Notes on antibody variants against an S24/S26 family peptidase

The target was an S24/S26 family peptidase from a Candidatus Saccharibacteria bacterium, possibly one domain of it: MKSQRFSGLPKKAKEAHIFIVRRVVGRSMYPKLSPGQILLASPLFKRLRPGQVVIVNHHGKEKVKRIERIEKGHIFVVGDNLLASTDSRHFGWLRQADVVARVYWPKLTK
The starting binder was an antibody Fv, heavy chain (HC) and light chain (LC), each numbered sequentially from its first residue: VH: QVQLQESGPGLVKPSQTLSLTCSFSGFSISDPTFDAGWIRQPSGKGLEWLAHISYFDTKRYNPSLKSRLTISKDTSKNQVSLKITSVTAADTAVYFCARFSLRRNAISDWGQGTLVTVSS VL: DIQMTQSTSSLSASVGDRVTITCRASQDISIYLSWYQQKPGKAVKLLIYYASNLQSGVPSRFSGSGSGTDYTLTISSLQQEDFATYFCLQSYDNRLTFGQGTKLEIK

Predicted structure:
Amino acid sequence: MKSQRFSGLPKKAKEAHIFIVRRVVGRSMYPKLSPGQILLASPLFKRLRPGQVVIVNHHGKEKVKRIERIEKGHIFVVGDNLLASTDSRHFGWLRQADVVARVYWPKLTK
Amino acid sequence: QVQLQESGPGLVKPSQTLSLTCSFSGFSISDPTFDAGWIRQPSGKGLEWLAHISYFDTKRYNPSLKSRLTISKDTSKNQVSLKITSVTAADTAVYFCARFSLRRNAISDWGQGTLVTVSS
Amino acid sequence: DIQMTQSTSSLSASVGDRVTITCRASQDISIYLSWYQQKPGKAVKLLIYYASNLQSGVPSRFSGSGSGTDYTLTISSLQQEDFATYFCLQSYDNRLTFGQGTKLEIK
Repeated sequence: MKSQRFSGLPKKAKEAHIFIVRRVVGRSMYPKLSPGQILLASPLFKRLRPGQVVIVNHHGKEKVKRIERIEKGHIFVVGDNLLASTDSRHFGWLRQADVVARVYWPKLTK
Repeated sequence: QVQLQESGPGLVKPSQTLSLTCSFSGFSISDPTFDAGWIRQPSGKGLEWLAHISYFDTKRYNPSLKSRLTISKDTSKNQVSLKITSVTAADTAVYFCARFSLRRNAISDWGQGTLVTVSS
Repeated sequence: DIQMTQSTSSLSASVGDRVTITCRASQDISIYLSWYQQKPGKAVKLLIYYASNLQSGVPSRFSGSGSGTDYTLTISSLQQEDFATYFCLQSYDNRLTFGQGTKLEIK
């Protein structure tokens, strides 16, 4: 096991580096994600697909958004709350390398 | 203002290849948000999406026609082209060039359409 | 495939009427729905995107609503220039599927 200690977690918790706990700030995914709500994400995602919710790094800021399109290593992300979201409609495509983690909980269907 | 102008042959004989070109003005197809394609409408019938091409040269085709369609772009001419092989009378329609807005997730601009008739 | 159904193919109305046109998707399309106006001899015009957002330059008498599978276009006070054919489009799955259209005719 790596030197990080993860008491009380399931067997996959030796991979606890795959879990990121984040608190939602802002309303870009409202009402499906409310300000202050907790989400669980993992940086160990395999294949990104349209419709998934991800945490991206844009100019040093983490943002939670939904993937609308994927093209040749690039993603176009949009917040579910169109009026409250600053996203790829404003700053354009991100690279897949800009994805910090995929959100796994809560489940966020379109 | 964005304008799309279709150019096509008007009349094509059965079994030949139909070639269409769309010229853009007021918008560069070298823009990273570029996405555009082709829609057709047979007389008195509904609209049928044919194909789209993105800035990244990612091509999407209507599955029912996929084996006969080729979409391409020429950035130096600011143009998008469509070829339909082995045409029949069923390919007689008005053909529209259309720009898809990623921001709106909708077709933001349409050409006027060009009639193509497949007849011997 | 996602099918889009406009159950009314033709609708007669008078200037000043409130008109509602419906569009139903065969599955949930999460507001990835847009409305278009087609007139003979003119380019097709985008009216509404994301189910309810009014496109720039479209008169405020046009509005859209709906979610999931059921969507409506409303014209609150019909004008002479509004007699046209109206189509919905789904863009949920990156395959563009149109409704069959609703022709709005003068009564």
Structures and effects alike were computed by a structure prediction model, not measured, and may not reflect real binding.

HC S54K + LC Y50F was predicted to render the binder far less sticky toward the target than the parent sequence, here the starting design, so neither substitution was kept. In the parent, S54 in CDR-H2 hydrogen-bonded to the target's E71, while Y50 in CDR-L2 hydrogen-bonded to the target's E68 and packed against its L82. The model could not place the variant reliably, so no replacement contacts can be described. Phenylalanine has no hydroxyl, so the bond from position 50 to E68 could not have survived, which may have contributed. The share due to S54K is unknown.

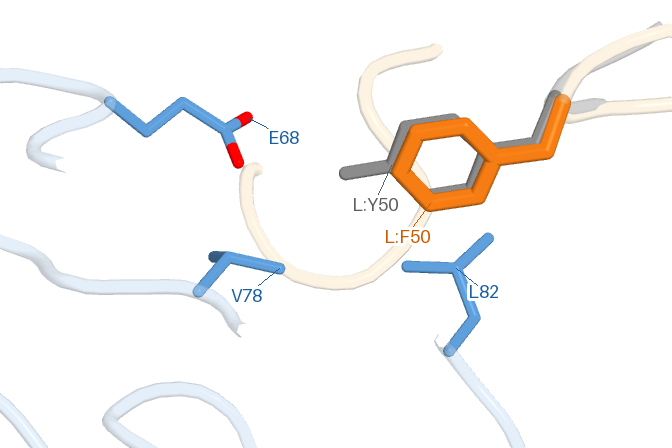
Close-up of LC Y50F laid onto the earlier pose, with the old side chain in gray, the new one in orange and target residues E68, V78 and L82 in blue. These views use one predicted model apiece and draw its polar contacts as dashes; only those that persist from model to model count as bonds in the text.

Once HC was left alone and LC Y50N + LC Y92Q was made, the interaction with the target was predicted to be badly undermined, and the parent sequence stayed as it was. Y50 had its bond to the target's E68 and its packing on L82; Y92, in CDR-L3, lay against the target's K110. No dependable pose came back for either new residue. Both substitutions replaced an aromatic ring with a smaller or more flexible polar side chain, so lost packing surface is a reasonable inference, though the two effects cannot be separated.

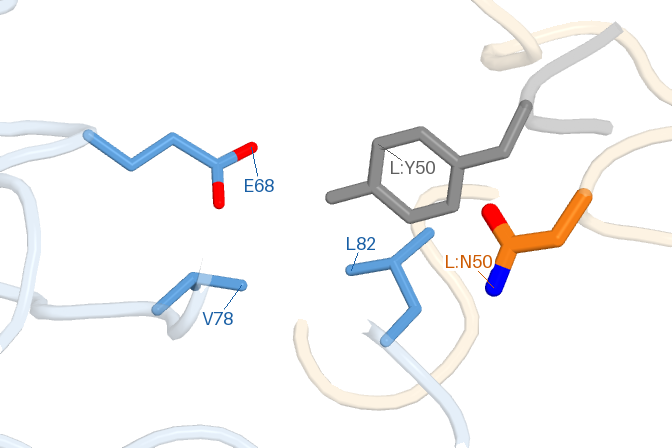
Close-up of LC Y50N, with target residues E68, V78 and L82.

The HC F56Q variant was scored on its own; the predicted verdict was strongly detrimental, and F56 was retained. This CDR-H2 phenylalanine packed against four target residues, E71, K72, H74 and W93, and its backbone hydrogen-bonded to K72. Glutamine's placement was too uncertain to interpret. Because nothing else was changed, the predicted loss belongs to this substitution. Glutamine is polar and has no ring, so it was probably a poor substitute for phenylalanine's broad hydrophobic face.

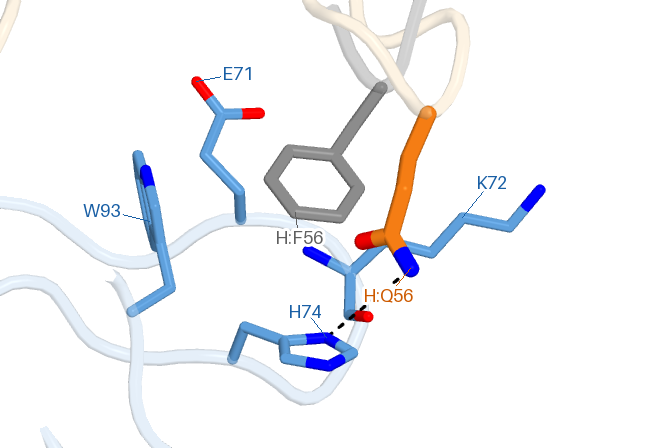
Close-up of HC F56Q, with target residues E71, K72, H74 and W93.

HC R60Y + HC R103A was predicted to render the binder stickier toward the target, and both substitutions were carried into the parent sequence. R60, in CDR-H2, had sat near the target's R69, placing like charges together; Y60 instead hydrogen-bonded to the target's E71. In CDR-H3, A103 still packed on the target's R89, as R103 had. Elsewhere, LC Y32 gained a hydrogen bond to E68 while LC Y50 lost its own. Removing two positive charges from beside target arginines may have eased repulsion, but the pair was tested together and neither change can claim the gain.

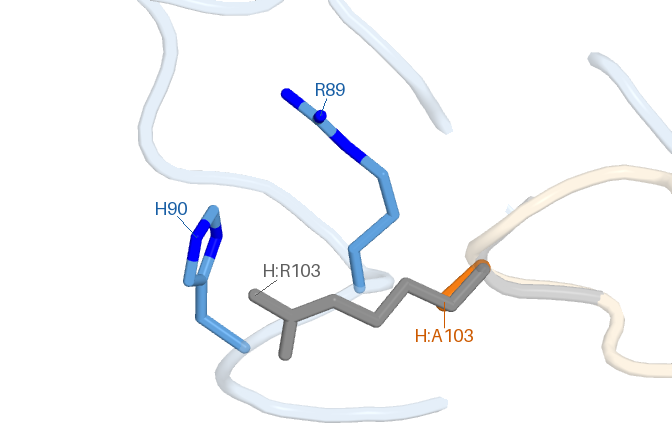
Close-up of HC R103A, with target residues R89 and H90.

Once HC T33Y was made, the interaction with the target was predicted to be strengthened, and Y33 joined the parent sequence. T33, in CDR-H1, had no steady contact with the target. Y33 packed on the target's R89 and G92, and its side chain hydrogen-bonded to the backbone of G92. LC Y92 also gained a hydrogen bond to the backbone of K110. This was a single substitution, so the predicted improvement is its own. The likely reason is that tyrosine supplied both a ring and a hydroxyl where threonine had been idle.

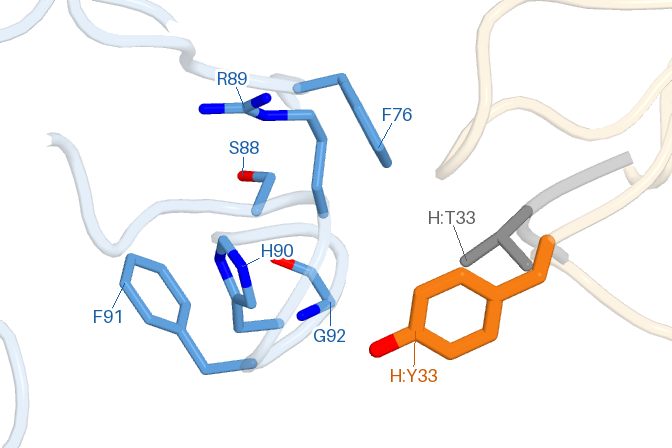
Close-up of HC T33Y, with target residues F76, S88, R89, H90, F91 and G92.

The HC D35Q + LC Y32S variant was scored next; the predicted verdict was strongly detrimental, and neither substitution was carried forward. D35, in CDR-H1, had formed a salt bridge with the target's R69; Q35 hydrogen-bonded to E71 instead. Y32, in CDR-L1, had hydrogen-bonded to E68 and packed on E68 and L82, whereas S32 held no steady contact. New hydrogen bonds from HC N105 to R69 and from LC Y50 to E68 did not compensate. Glutamine is neutral and cannot form a salt bridge, and serine has little surface to pack, so both changes plausibly cost something.

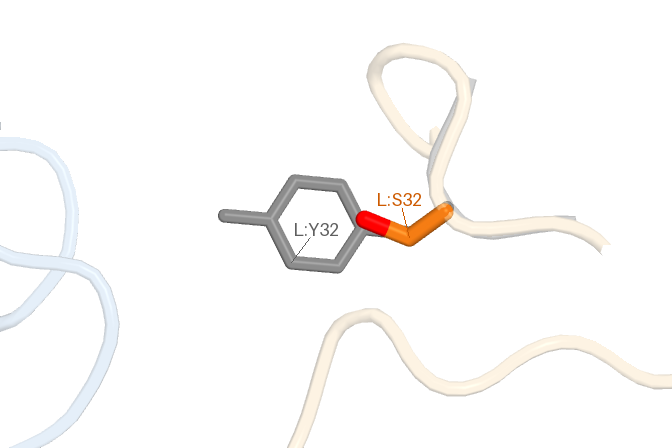
Close-up of LC Y32S, with the old binder laid onto the new pose and no target residue close enough to be drawn.

HC S54G + HC F56R was predicted to render the binder far less sticky toward the target, leaving the parent sequence unchanged. The two CDR-H2 residues had worked side by side, S54 hydrogen-bonding to the target's E71 and F56 packing over E71, K72, H74 and W93. The new arrangement was not modelled with confidence. Glycine has no side chain with which to replace serine's hydrogen bond, and arginine gives up the aromatic ring for a charge. Either loss could have mattered, and this variant does not divide them.

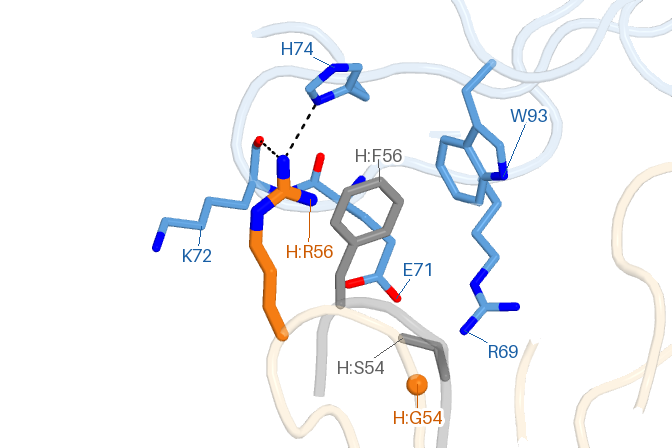
Close-up of HC F56R and HC S54G, with target residues R69, E71, K72, H74 and W93.

Once HC L102Q + LC Y50W was made, the interaction with the target was predicted to be severely undermined, and both substitutions were dropped. L102, in CDR-H3, had packed on the target's R69, F76 and W93. By this stage Y50 packed on L82 and R89. Neither replacement had a trustworthy pose. Putting a polar glutamine against the aromatic F76 and W93 is a likely weakness. Tryptophan kept an aromatic ring at position 50 but is larger than tyrosine, and its separate effect is unknown.

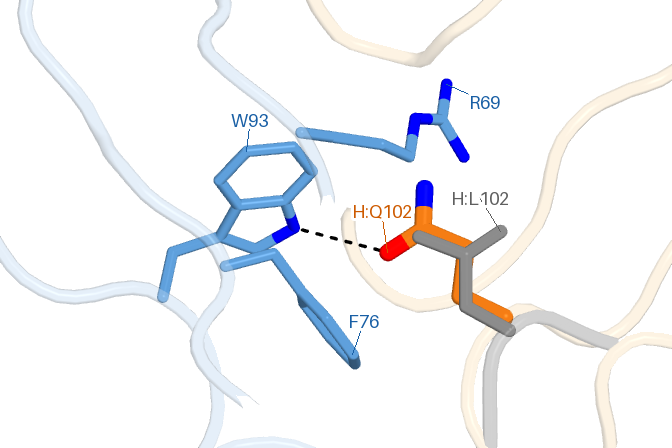
Close-up of HC L102Q, with target residues R69, F76 and W93.

The HC Y33F + HC L102F variant was scored; the predicted verdict was strongly detrimental, and the parent sequence kept Y33 and L102. F33 packed on the target's H90 and G92, but the side-chain hydrogen bond to the backbone of G92 was gone, as was LC Y92's bond to the backbone of K110. F102 touched the same three target residues as L102: R69, F76 and W93. The missing tyrosine hydroxyl is the clearest chemical difference, though F102 may have added a cost that a list of contacts does not show.

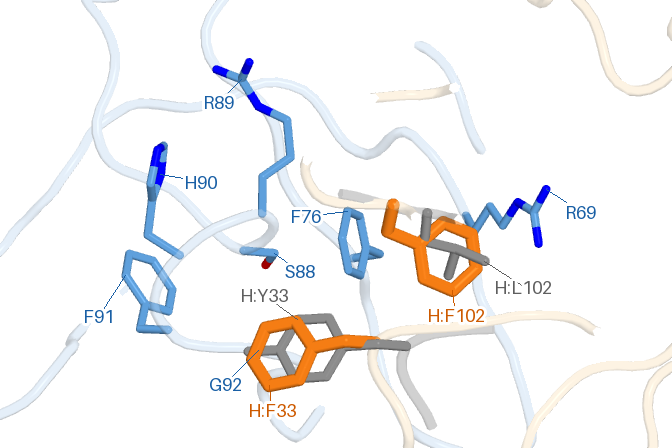
Close-up of HC Y33F and HC L102F, with target residues R69, F76, S88, R89, H90, F91 and G92.

HC F100Y + LC N53S was predicted to render the binder stickier toward the target, and both substitutions entered the parent sequence. Position 100, in CDR-H3, made only marginal contact with the target's R69 before and after. Position 53, in CDR-L2, likewise just grazed L83 with either residue. The one visible gain was at a neighbor, where LC Y50 acquired a hydrogen bond to R89. That bond may account for part of the improvement, but the direct contacts of the two changed residues do not explain it, and their effects were not separated.

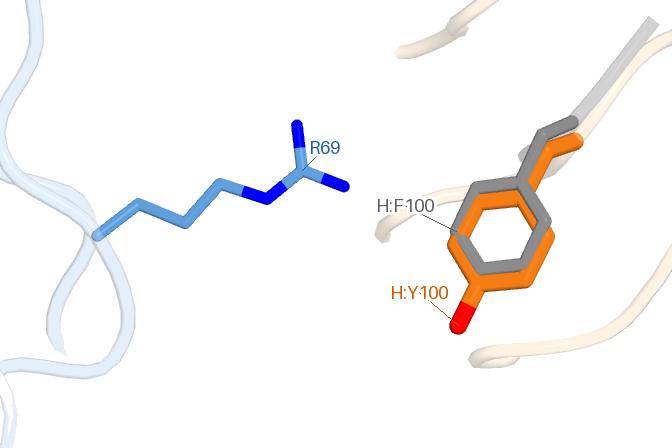
Close-up of HC F100Y, with target residue R69.

Once HC P32I + LC Y50V was made, the interaction with the target was predicted to be undermined, and the parent sequence was retained. At position 32, in CDR-H1, isoleucine kept the backbone hydrogen bond to the target's W93 and added packing on it. At position 50, valine only skimmed L82 and L83, where tyrosine had packed on L82 and R89 and hydrogen-bonded to R89. Valine is small and nonpolar and cannot make that bond, so Y50V is the likelier source of the loss, although the test did not isolate it.

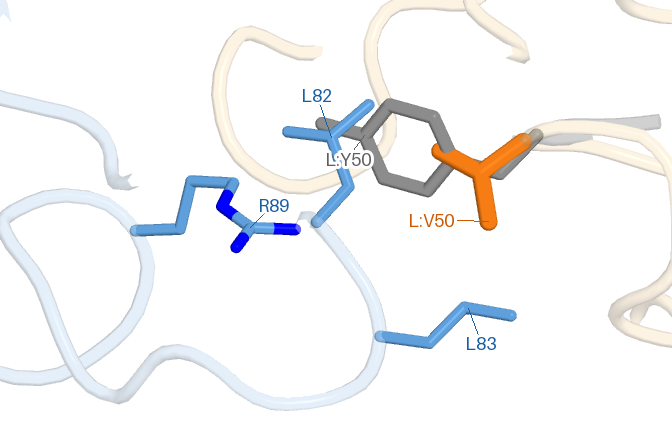
Close-up of LC Y50V, with target residues L82, L83 and R89.

The HC L102I + LC Y92W variant was scored; the predicted verdict was strongly detrimental, and neither substitution was kept. I102 still packed on the target's R69 and F76 but no longer on W93. W92 still packed on K110 but lost the side-chain hydrogen bond to its backbone. HC Y33 and LC Y50 each lost a hydrogen bond as well. Isoleucine is as hydrophobic as leucine but differently branched, so shape may have mattered at position 102; how much W92 contributed is unresolved.

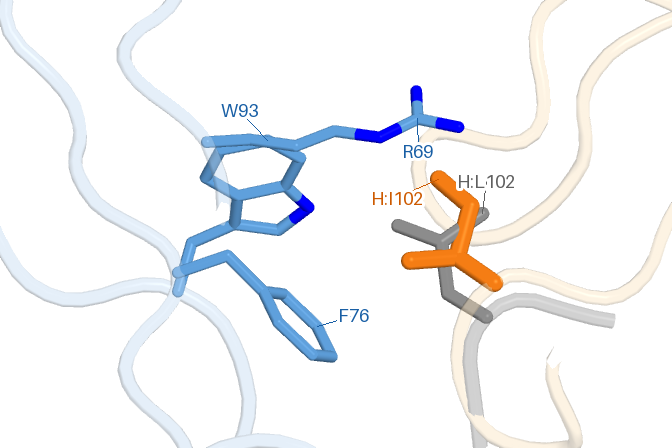
Close-up of HC L102I, with target residues R69, F76 and W93.

HC F56Y + LC Y50R was predicted to render the binder far less sticky toward the target, so the parent sequence was unchanged. Y56 reproduced every listed contact of F56: packing on the target's E71, K72, H74 and W93, and the backbone hydrogen bond to K72. R50, by contrast, gave up tyrosine's packing and hydrogen bond and sat near R89. Repulsion between these two positive charges is the most plausible reason, but a hidden cost from the added hydroxyl at position 56 cannot be excluded.

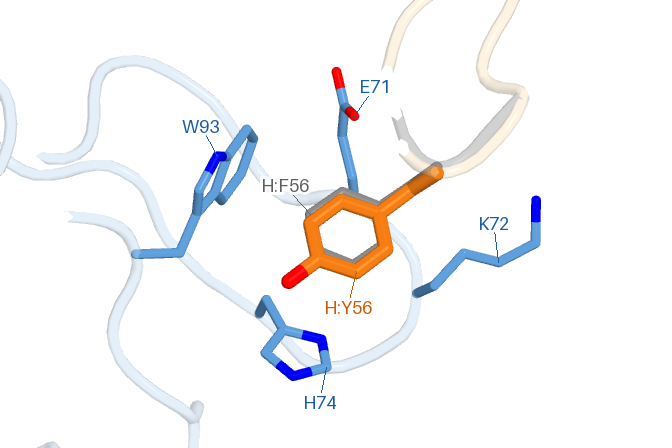
Close-up of HC F56Y, with target residues E71, K72, H74 and W93.

Once HC A103R + LC Y32R was made, the interaction with the target was predicted to be preserved about as in the parent sequence, which was kept. R103 packed on the target's R89, as A103 had, and its side chain added a hydrogen bond to the R89 backbone. R32 exchanged tyrosine's hydrogen bond and packing for a salt bridge with E68, but also came close to the positively charged K110. LC Y50 lost its bond to R89. Gains and losses may have offset one another.

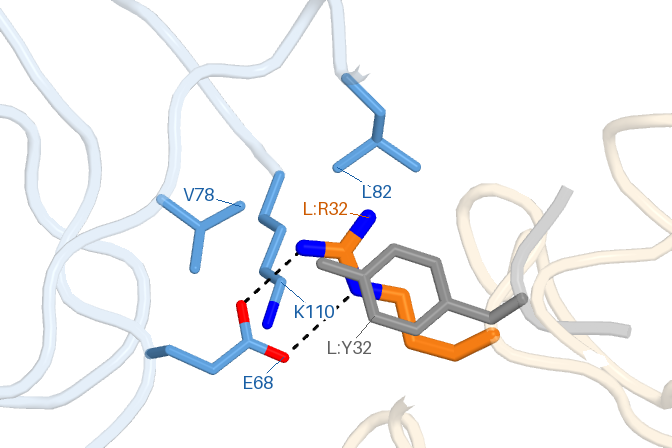
Close-up of LC Y32R, with target residues E68, V78, L82 and K110.

The HC N105R variant was scored alone; the predicted verdict was detrimental, and N105 stayed. In CDR-H3, N105 had hydrogen-bonded to the target's E68. R105 formed a salt bridge with E68 and packed on it, which on paper looks like a stronger local contact. LC Y50, however, lost its hydrogen bond to R89. That loss may be part of the cost, but the contacts do not fully explain the result.

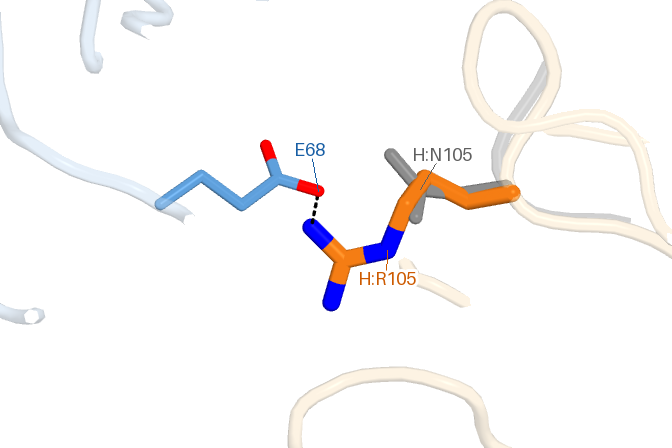
Close-up of HC N105R, with target residue E68.

HC Y100Q + HC L102W was predicted to render the binder far less sticky toward the target, and neither substitution was adopted. Q100 lost even the marginal contact that Y100 had with the target's R69. W102 packed on R69 and F76 but not on W93. HC Y60 gained a hydrogen bond to R69, while LC Y50 lost its bond to R89 and LC Y92 its packing on K110. Tryptophan's greater bulk may have fitted poorly at position 102, though Y100Q was changed at the same time.

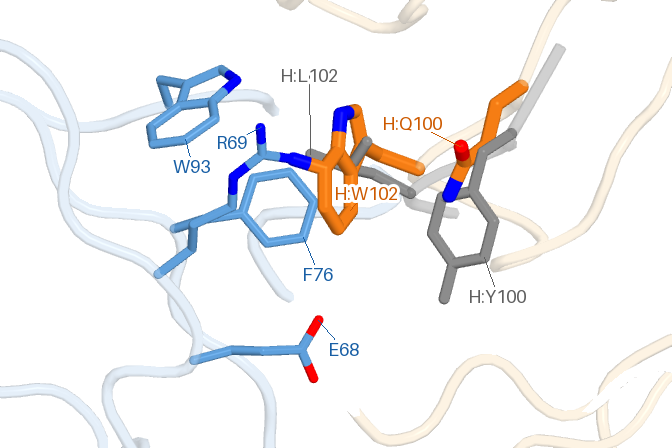
Close-up of HC L102W and HC Y100Q, with target residues E68, R69, F76 and W93.

The best design overall was the parent sequence that came out of HC F100Y + LC N53S. It carried HC T33Y, R60Y, F100Y and R103A with LC N53S, and was predicted to bind far better than the starting design: VH: QVQLQESGPGLVKPSQTLSLTCSFSGFSISDPYFDAGWIRQPSGKGLEWLAHISYFDTKYYNPSLKSRLTISKDTSKNQVSLKITSVTAADTAVYFCARYSLARNAISDWGQGTLVTVSS VL: DIQMTQSTSSLSASVGDRVTITCRASQDISIYLSWYQQKPGKAVKLLIYYASSLQSGVPSRFSGSGSGTDYTLTISSLQQEDFATYFCLQSYDNRLTFGQGTKLEIK

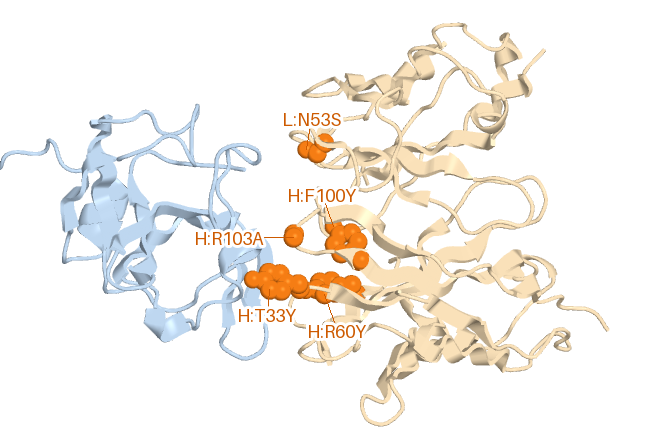
The whole final complex, with the target in pale blue, the binder in pale orange and the side chains that differ from the start as orange spheres.

For this target, the predictions favored a mostly aromatic and hydrophobic surface with a few well-placed polar contacts. The firmest lessons came from single substitutions. HC 56 wanted phenylalanine over E71, K72, H74 and W93, not glutamine; tyrosine there was never tested alone. HC 33 wanted tyrosine, which packs and hydrogen-bonds near R89 and G92, rather than threonine. HC 105 favored asparagine beside E68 over arginine, despite the arginine's salt bridge.

Other positions were tested only in pairs, so their lessons are softer. At HC 102, leucine was never bettered: glutamine, phenylalanine, isoleucine and tryptophan all appeared in much weaker variants. At LC 50, tyrosine outlasted phenylalanine, asparagine, tryptophan, valine and arginine, which suggests a need for both ring and hydroxyl near L82 and R89. LC 92 likewise seemed to favor tyrosine against K110. HC D35, facing R69, and HC S54, facing E71, were best left in place. LC 32 suited tyrosine, with serine looking poor and arginine perhaps tolerable.

HC Y60 with A103, and HC Y100 with LC S53, were favored as pairs, without showing which member mattered. Charge needed care, because R69, R89, K72 and K110 lie close to E68 and E71. No added arginine improved a prediction, even where it met a glutamate. The predictions therefore favor keeping the aromatic and leucine anchors, holding the acidic residues with neutral hydrogen-bonding side chains, and avoiding both new positive charge and polar replacements at the packing positions.